# Designing a minibinder against a response regulator domain

The target is a response regulator domain-containing protein from Methanobacteriaceae.

Target sequence: MKNTILIVEDESITALDLKFTLEELGYDVVGIADNGKDAINLAAELSPDLTIMDIHLKGEMTGIDASKRLSELNLPCIFLTAYSDDNTFNEVLESSSYGFITKPFNKRTIGLNVDFAIKRSKVDAEKLNMAQGFVKGK

Starting binder sequence: HEDEEEEELAERLVRLLARVEEMMGNGYSEEEVYEIYEELFDIMRESGDSEIRMLAFKAQQLLLQIIESEDDQ

Computed backbone of the complex, before any changes:
Amino acid sequence: MKNTILIVEDESITALDLKFTLEELGYDVVGIADNGKDAINLAAELSPDLTIMDIHLKGEMTGIDASKRLSELNLPCIFLTAYSDDNTFNEVLESSSYGFITKPFNKRTIGLNVDFAIKRSKVDAEKLNMAQGFVKGK
Amino acid sequence: HEDEEEEELAERLVRLLARVEEMMGNGYSEEEVYEIYEELFDIMRESGDSEIRMLAFKAQQLLLQIIESEDDQ
């Protein structure tokens, strides 16, 4: 079974390039959104194993804002951005994301970040489930 | 107690930064990259010190740049 990924990116060529790269790596891209509100709606509907979110989306909702909403739904996220200044670092550190990738990206760095994020988020989910089962069940 | 935990995290970070620096000149394995990436992620989650968290985050980005550079060659 392939792990599922939602892409959130408002530049179409970048989104398609990322989709192609992820498919070559063996992932199933289940959707592409170009704004934060659609991203939240699609992620809630599709429950992807990971959402790759551009920090700087057009519109009122930033990628950071959208990621906070996804975190409330226990839907893991990593960021993609063209910028790597200190302000961007601070924004990512204030989020609960599983990673951060700068553009331009390549197959190897995407692979490492995506594989780590999916594996670590599943471990985190298992730990939460076991803790809840231990307390609630007994 | 909390100060001891932060001191241990800072010491781990220093060792990890030294290892990343060595990788720039001496080579590395994919397994080592993944392990260091994960340890840096753990530091970012465990530390309450913003400077330590920022340094760990920057170290992760440097690590990614190292492996990206190799792919371009």

All structures and outcomes here come from a model's prediction of the interface, and none has been confirmed by experiment.

## Helix 3 beside target Phe89 and Phe100

The first variant puts F57V, K58R and Q61L into binder helix 3. In the starting design, our initial baseline, Phe57 lies against target Phe89, Val92, Leu93 and Phe100. Binder Lys58 pairs with target Asp86 and touches Phe89, while binder Gln61 rests on target Phe100.

Predicted binding is about the same, so the baseline stays. Val57 gives up target Val92, Arg58 keeps the salt bridge, and Leu61 adds target Phe89. Losses and gains may simply cancel.

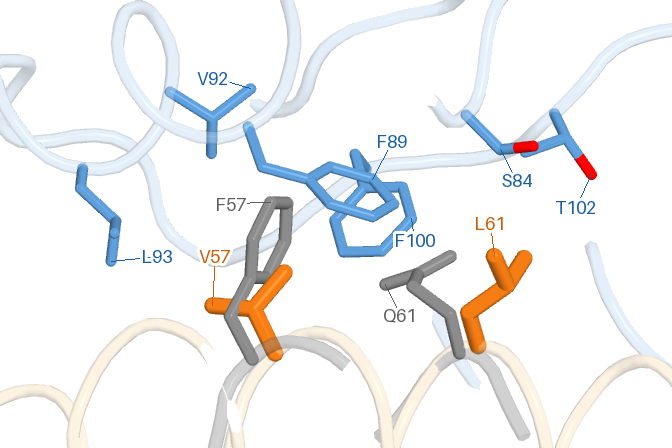
F57V and Q61L near target Phe89, Leu93 and Phe100, with old side chains gray, new ones orange and target residues blue. These views use one predicted model apiece and draw its polar contacts as dashes; the description keeps to bonds found in a majority of the models.

## Helix 2 and its neighbors along target Arg108 to Asp124

E30L and R45K alter opposite ends of binder helix 2. Glu30 forms a salt bridge with target Arg108, and Arg45 forms one with target Asp124 while leaning on Tyr98.

The pair is expected to hurt. Leu30 finds no steady partner, and Lys45 keeps its salt bridge but leaves target Tyr98. Either loss could be responsible.

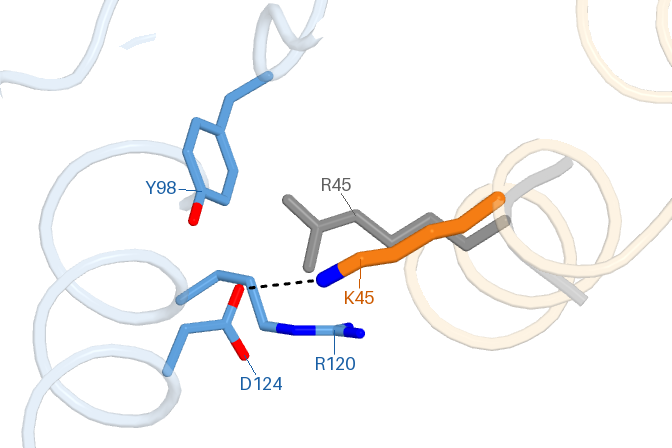
R45K beside target Tyr98, Arg120 and Asp124.

Y37M and F41I replace the rings in the middle of that helix. Binder Tyr37 contacts target Leu112 and Phe116 and hydrogen-bonds to Asn113; binder Phe41 sits against target Tyr98, Phe116 and Arg120.

By the model, this variant is far less likely to bind, and it cannot be placed reliably on the target. The broad aromatic surfaces probably matter, though their contributions cannot be separated here.

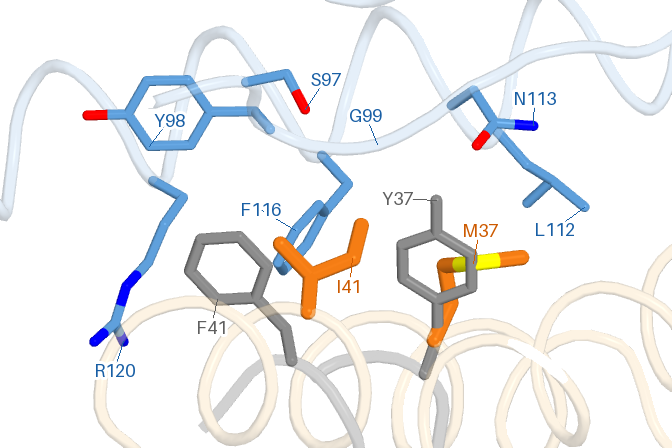
Y37M and F41I with target Tyr98, Leu112, Asn113, Phe116 and Arg120.

Y37N changes only the tyrosine facing target Leu112, Asn113 and Phe116. The mutation is expected to hurt, and the binder's position becomes uncertain. Asparagine can still form hydrogen bonds, so the missing ingredient is likely the ring's reach and nonpolar surface.

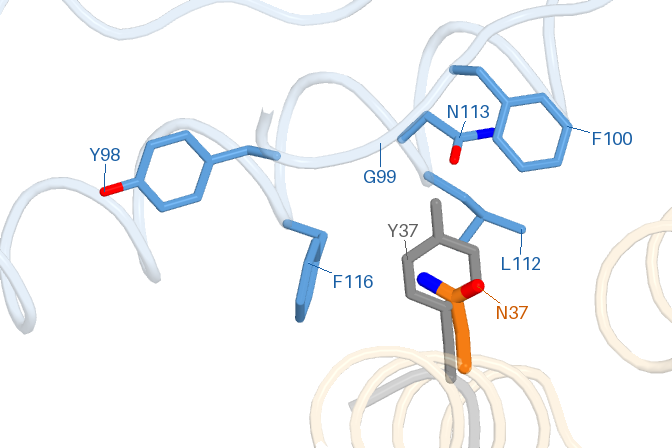
Y37N near target Leu112, Asn113 and Phe116.

Next come E30M, E38Q and I67S. The binder's Glu30 and Glu38 pair with target Arg108 and Arg120 respectively, Glu38 also touches target Phe116, and Ile67 lies on target Arg108 and Thr109.

The model finds binding less likely and offers no dependable arrangement. Removing charge pairs along with a hydrophobic contact is a plausible cause, but no single mutation can be blamed.

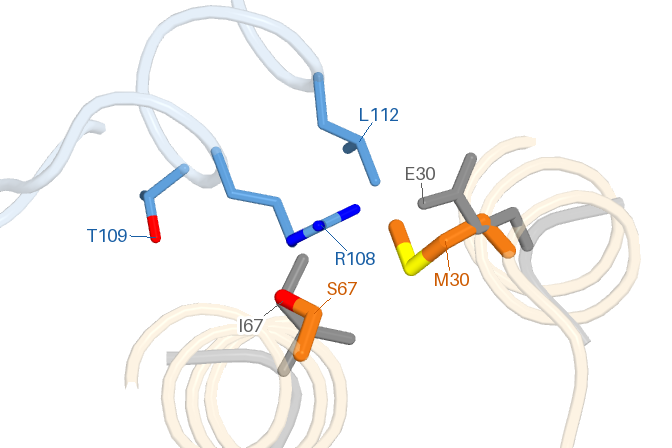
I67S and E30M around target Arg108, Thr109 and Leu112.

Y34R, R45Y and E68R redistribute the binder's charges. Tyr34 touches target Phe116, Arg45 meets target Tyr98 and Asp124, and Glu68 rests on target Thr109.

Together they are expected to hurt. The complex is too uncertain to read contacts from, although extra positive charge may be unwelcome on a target face bearing Arg108 and Arg120.

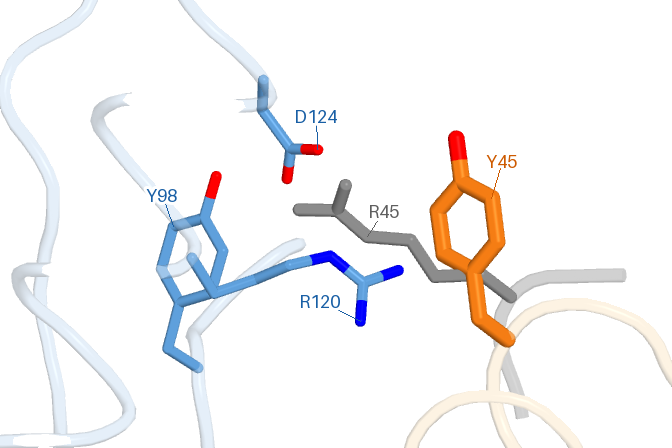
R45Y with target Tyr98, Arg120 and Asp124.

## The end of helix 3 at target Thr109

Q61V and L64N replace binder Gln61, on target Phe100, and binder Leu64, on target Thr109. This variant is less likely to bind, by the model. Val61 still reaches target Phe100, while Asn64 trades its packing for a hydrogen bond to target Asn113. That bond may not repay the cost of taking an amide out of water.

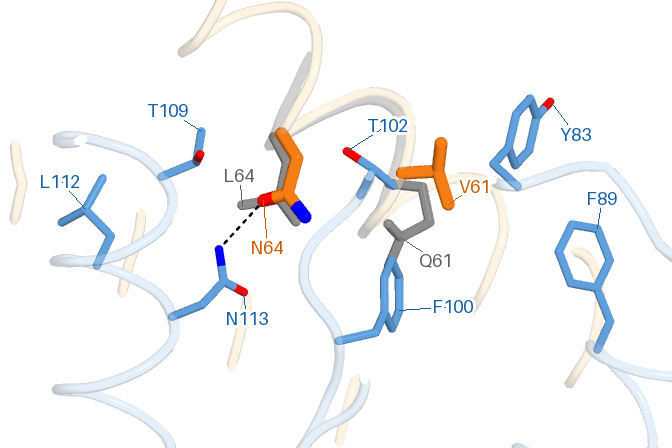
L64N and Q61V near target Phe100, Thr109 and Asn113.

E68A trims the binder glutamate that lies against target Thr109. It is expected to help, and the variant becomes the baseline. Ala68 only grazes target Asn106 and Thr109, so new packing hardly explains the gain. More likely, a charged group with no salt-bridge partner is a liability here.

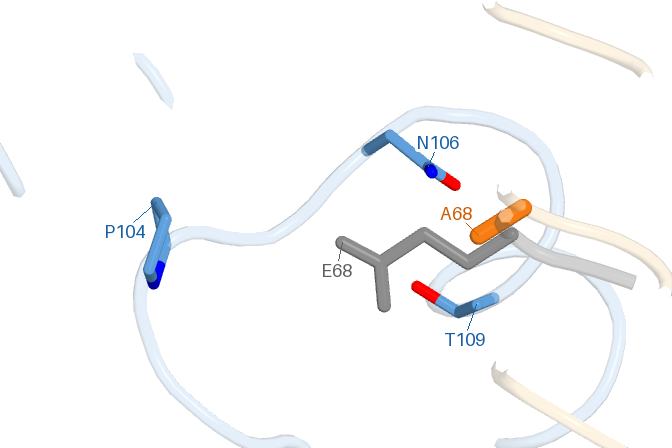
E68A beside target Pro104, Asn106 and Thr109.

## The hydrophobic center, from target Phe89 to Phe116

V33A and F41L shrink binder Val33, which just brushes target Leu112, and binder Phe41, which contacts target Tyr98, Phe116 and Arg120.

The combination is expected to hurt badly, and no trustworthy complex emerges. Suspicion falls on position 41, where a branched aliphatic side chain again accompanies a large loss, but V33A may contribute.

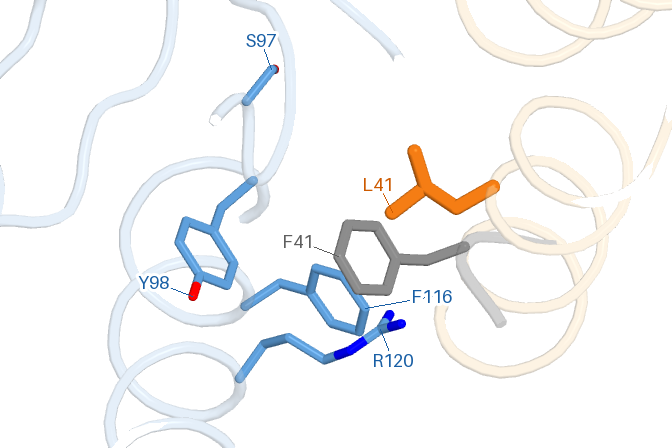
F41L among target Tyr98, Phe116 and Arg120.

Y34H, E38S and F57M span both contact helices. In the current baseline, Tyr34 touches target Leu112 and Phe116, Glu38 touches target Phe116, and Phe57 meets target Phe89 and Phe100.

The model makes this variant more likely to bind, and all three mutations carry forward. His34 retains target Leu112, Ser38 retains target Phe116, and Met57 adds target Val92 and Leu93. Flexible methionine may follow this patch better than a rigid ring, though its effect is not isolated.

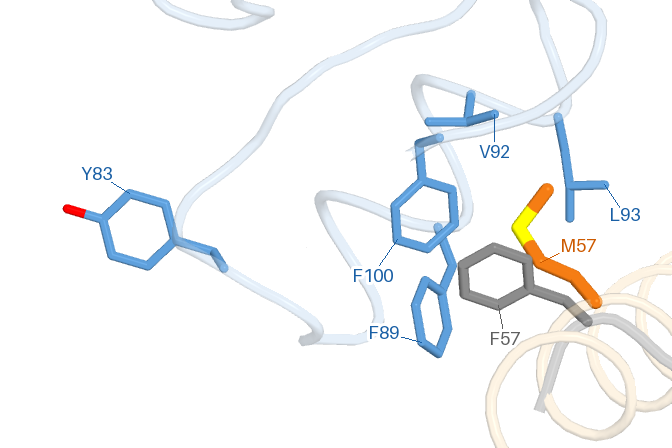
F57M against target Phe89, Val92, Leu93 and Phe100.

The next variant combines R45Q, R53H and A68L. Binder Arg45 engages target Tyr98 and Asp124, Arg53 touches target Leu93 and hydrogen-bonds to its backbone, and Ala68 skims target Asn106 and Thr109.

Binding is predicted to be far less likely, with the binder's placement unresolved. Histidine may be too short for the backbone bond, or leucine may crowd the target; the lost charge at binder position 45 is another candidate.

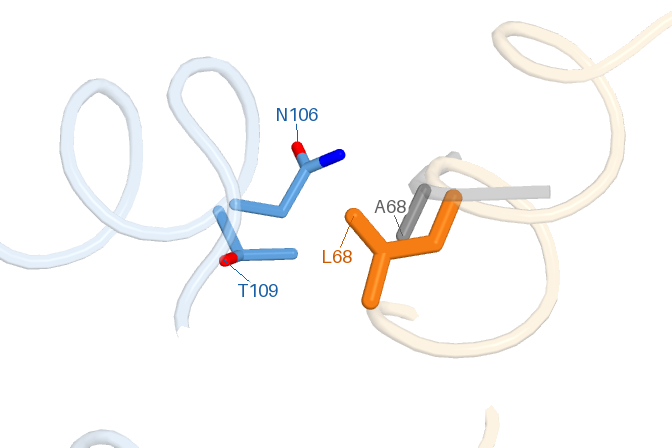
A68L, laid onto the baseline's pose, beside target Asn106 and Thr109.

H34Y and Y37W enlarge two binder rings. His34 rests on target Leu112, while Tyr37 contacts target Leu112 and Phe116 and hydrogen-bonds to Asn113.

These mutations are expected to help and join the baseline. Tyr34 now lies on target Phe116 and Lys119, and Trp37 on target Phe116 and Arg120. Binder Val33 gains target Phe116 as binder Phe41 loses it, and hydrogen bonds appear from binder Ser38 to target Arg120 and from binder Gln61 to the backbone of target Phe100. The larger rings seem to reseat the binder, outweighing some lost packing.

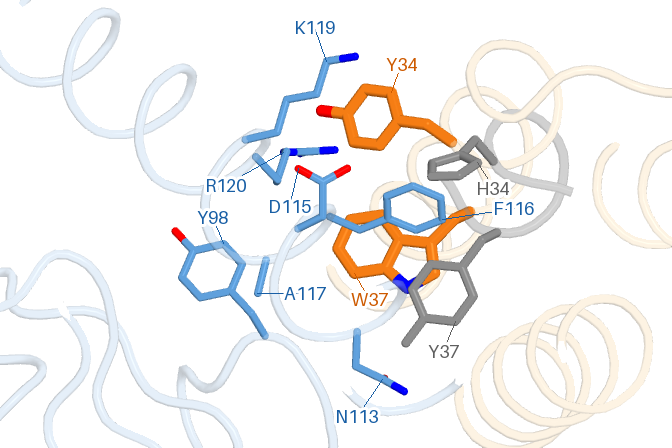
Y37W and H34Y around target Phe116, Lys119 and Arg120.

E30I and M54F act on either side of this center. Binder Glu30 pairs with target Arg108 but sits near the like-charged Asp115; binder Met54 touches target Asp86 and Phe89.

The model sees little difference, and neither is kept. Ile30 reaches target Leu112 and Phe116, and Phe54 adds target Leu93. The extra packing may be offset by losing the salt bridges from binder Glu30 and Lys58.

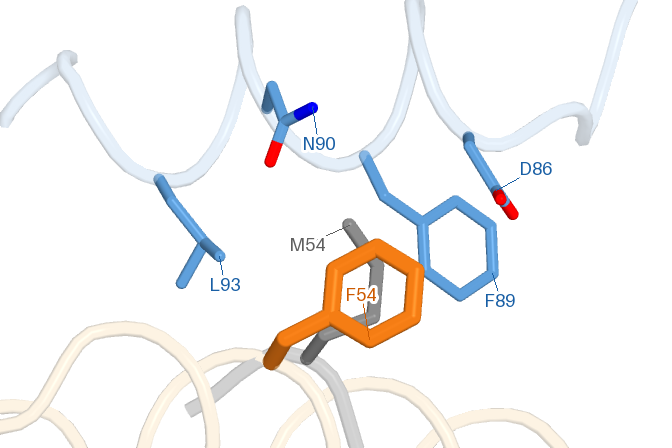
M54F near target Asp86, Phe89 and Leu93.

## Around target Arg120

F41M and R45Q replace binder Phe41, against target Tyr98 and Arg120, and binder Arg45, which pairs with target Asp124 close to the positive Arg120.

Expected binding is essentially unchanged, as is the baseline. Met41 keeps the ring's partners, so aromaticity appears dispensable here, at least alongside binder Trp37. Gln45 hydrogen-bonds to target Arg120, and this, with less repulsion, may compensate for the missing salt bridge.

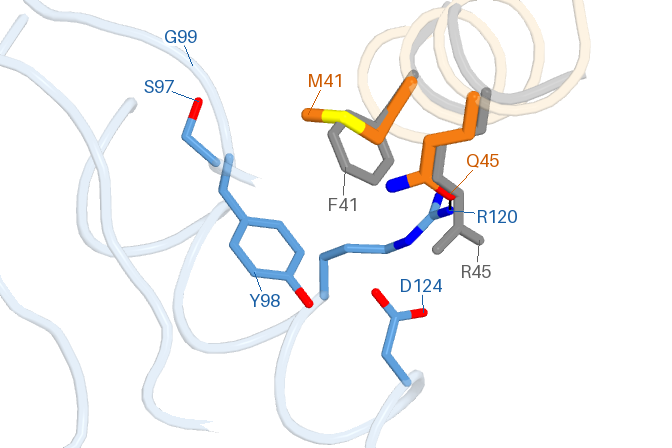
F41M and R45Q with target Tyr98, Arg120 and Asp124.

S38Y puts a ring in place of the binder serine that hydrogen-bonds to target Arg120. It is expected to hurt. Tyr38 settles on target Phe116 and the hydrogen bonding disappears, while binder Val33, Tyr34 and Trp37 lose target Phe116, Lys119 and Arg120 respectively. The added bulk probably displaces its neighbors.

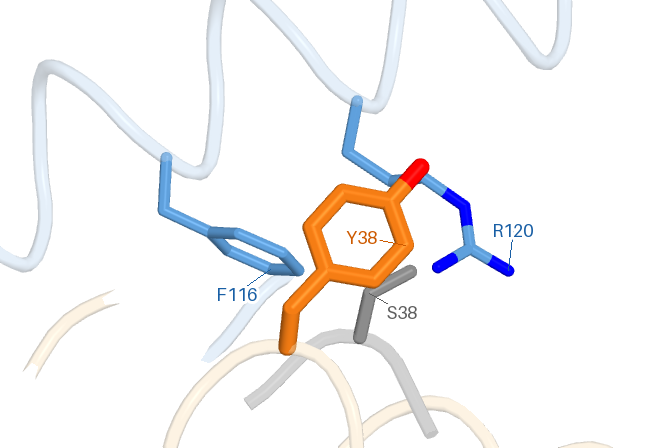
S38Y beside target Phe116 and Arg120.

## Target Leu93, Leu112 and the periphery

M44I and L64I change binder Met44, on target Leu93, and binder Leu64, now against target Leu112, Asn113 and Phe116.

By the model, this variant is more likely to bind, and it becomes the baseline. Ile44 scarcely reaches target Leu93, whereas Ile64 fits against target Thr109, Leu112 and Phe116. Binder Glu30 also gains target Leu112, and binder Gln61 regains target Phe89. A better hydrophobic fit at 64 is plausible, but either mutation could drive the shift.

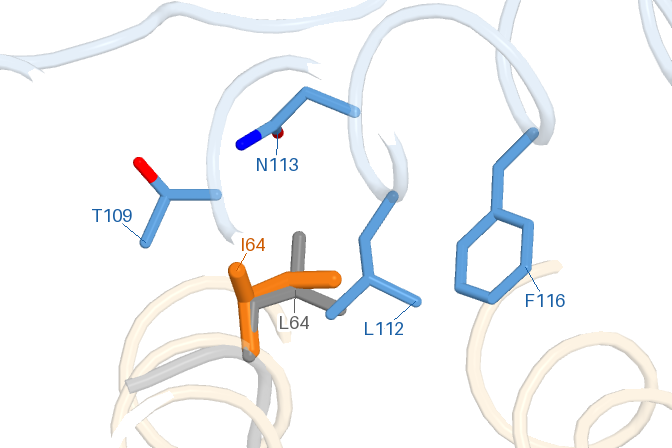
L64I among target Thr109, Leu112, Asn113 and Phe116.

E30R, I36V and R53K come next. Binder Glu30 lies on target Leu112 and Phe116 near Asp115, Ile36 has no steady target partner, and Arg53 holds target Leu93 through packing and a backbone hydrogen bond.

The predicted effect is neutral, so the baseline stands. Arg30 pairs with target Asp115, and binder Asp72 with target Arg108, while Lys53 loses the backbone bond. These changes may balance.

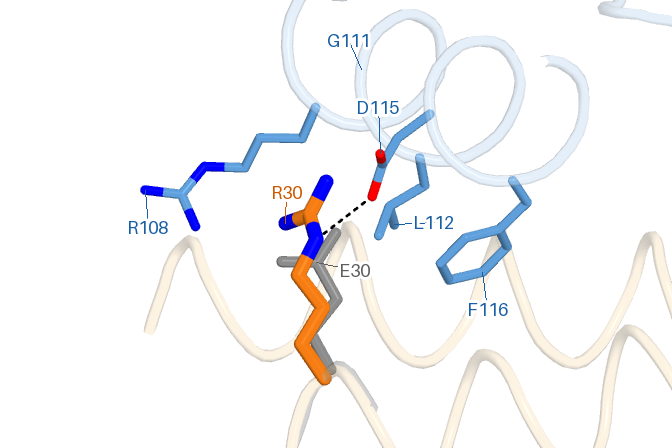
E30R near target Arg108, Leu112, Asp115 and Phe116.

E11A removes a charge from binder helix 1, where Glu11 makes no lasting contact with the target. Binding is about equally likely by the model, and the mutation is not retained. Ala11 has no target partner either, as befits a position outside the interface.

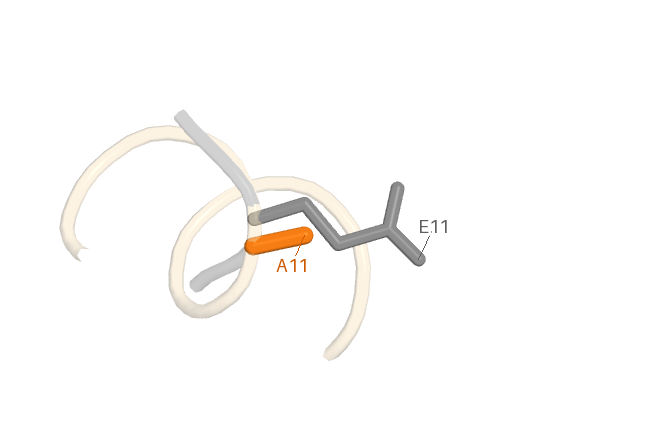
E11A, with no target residue close enough to draw.

R53K, M57F and D71L run along binder helix 3. Arg53 bonds to the backbone of target Leu93, Met57 covers target Phe89, Val92, Leu93 and Phe100, and Asp71 forms a salt bridge with target Arg108.

The set is expected to hurt. Lys53 barely reaches target Leu93, Phe57 misses target Val92, and Leu71 touches target Arg108 without pairing with its charge. Since R53K also occurs in a neutral variant, the other mutations are suspects, although gains there may have masked its cost.

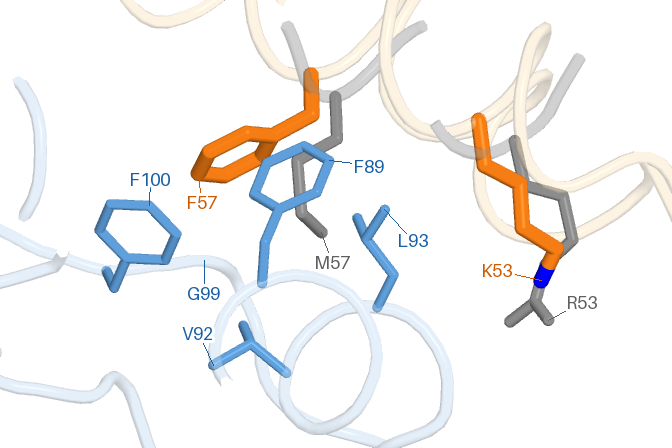
M57F and R53K with target Phe89, Val92, Leu93 and Phe100.

## The whole interface

The best design carries Y37W, S38 in place of the original glutamate (E38S), M44I, F57M, L64I and E68A, with binder position 34 back at tyrosine. By the model, it is far more likely to bind than the starting design, and its interface is predicted with confidence.

Final binder sequence: HEDEEEEELAERLVRLLARVEEMMGNGYSEEEVYEIWSELFDIIRESGDSEIRMLAMKAQQLLIQIIASEDDQ

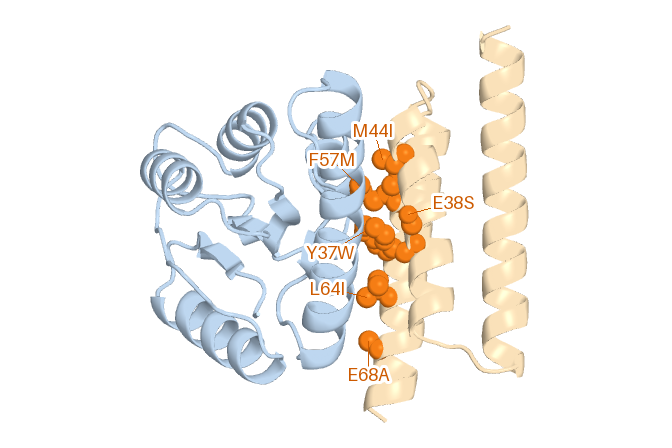
The final complex, with the target pale blue, the binder pale orange and side chains that differ from the start as orange spheres.

On binder helix 2, the predictions favor large aromatics at 34 and 37 against target Phe116, and phenylalanine or methionine at 41 beside target Tyr98. They also favor polar partners for target Arg120: a small serine at 38, accompanied by the salt bridge from binder Asp42, which is never varied.

On helix 3, they favor flexible methionine at 57 across target Phe89, Val92, Leu93 and Phe100, hydrophobic isoleucine at 64 against target Leu112, and a small, uncharged residue at 68. Binder Arg53, Lys58 and Asp71 line the rim, meeting the target's Leu93 backbone, Asp86 and Arg108 respectively.

Single mutations give the clearest predictions of what to avoid in the binder: asparagine at 37, bulky tyrosine at 38 and glutamate at 68. Leucine or isoleucine at 41, asparagine at 64 and leucine or arginine at 68 also look unfavorable, but that evidence comes only from combined mutations.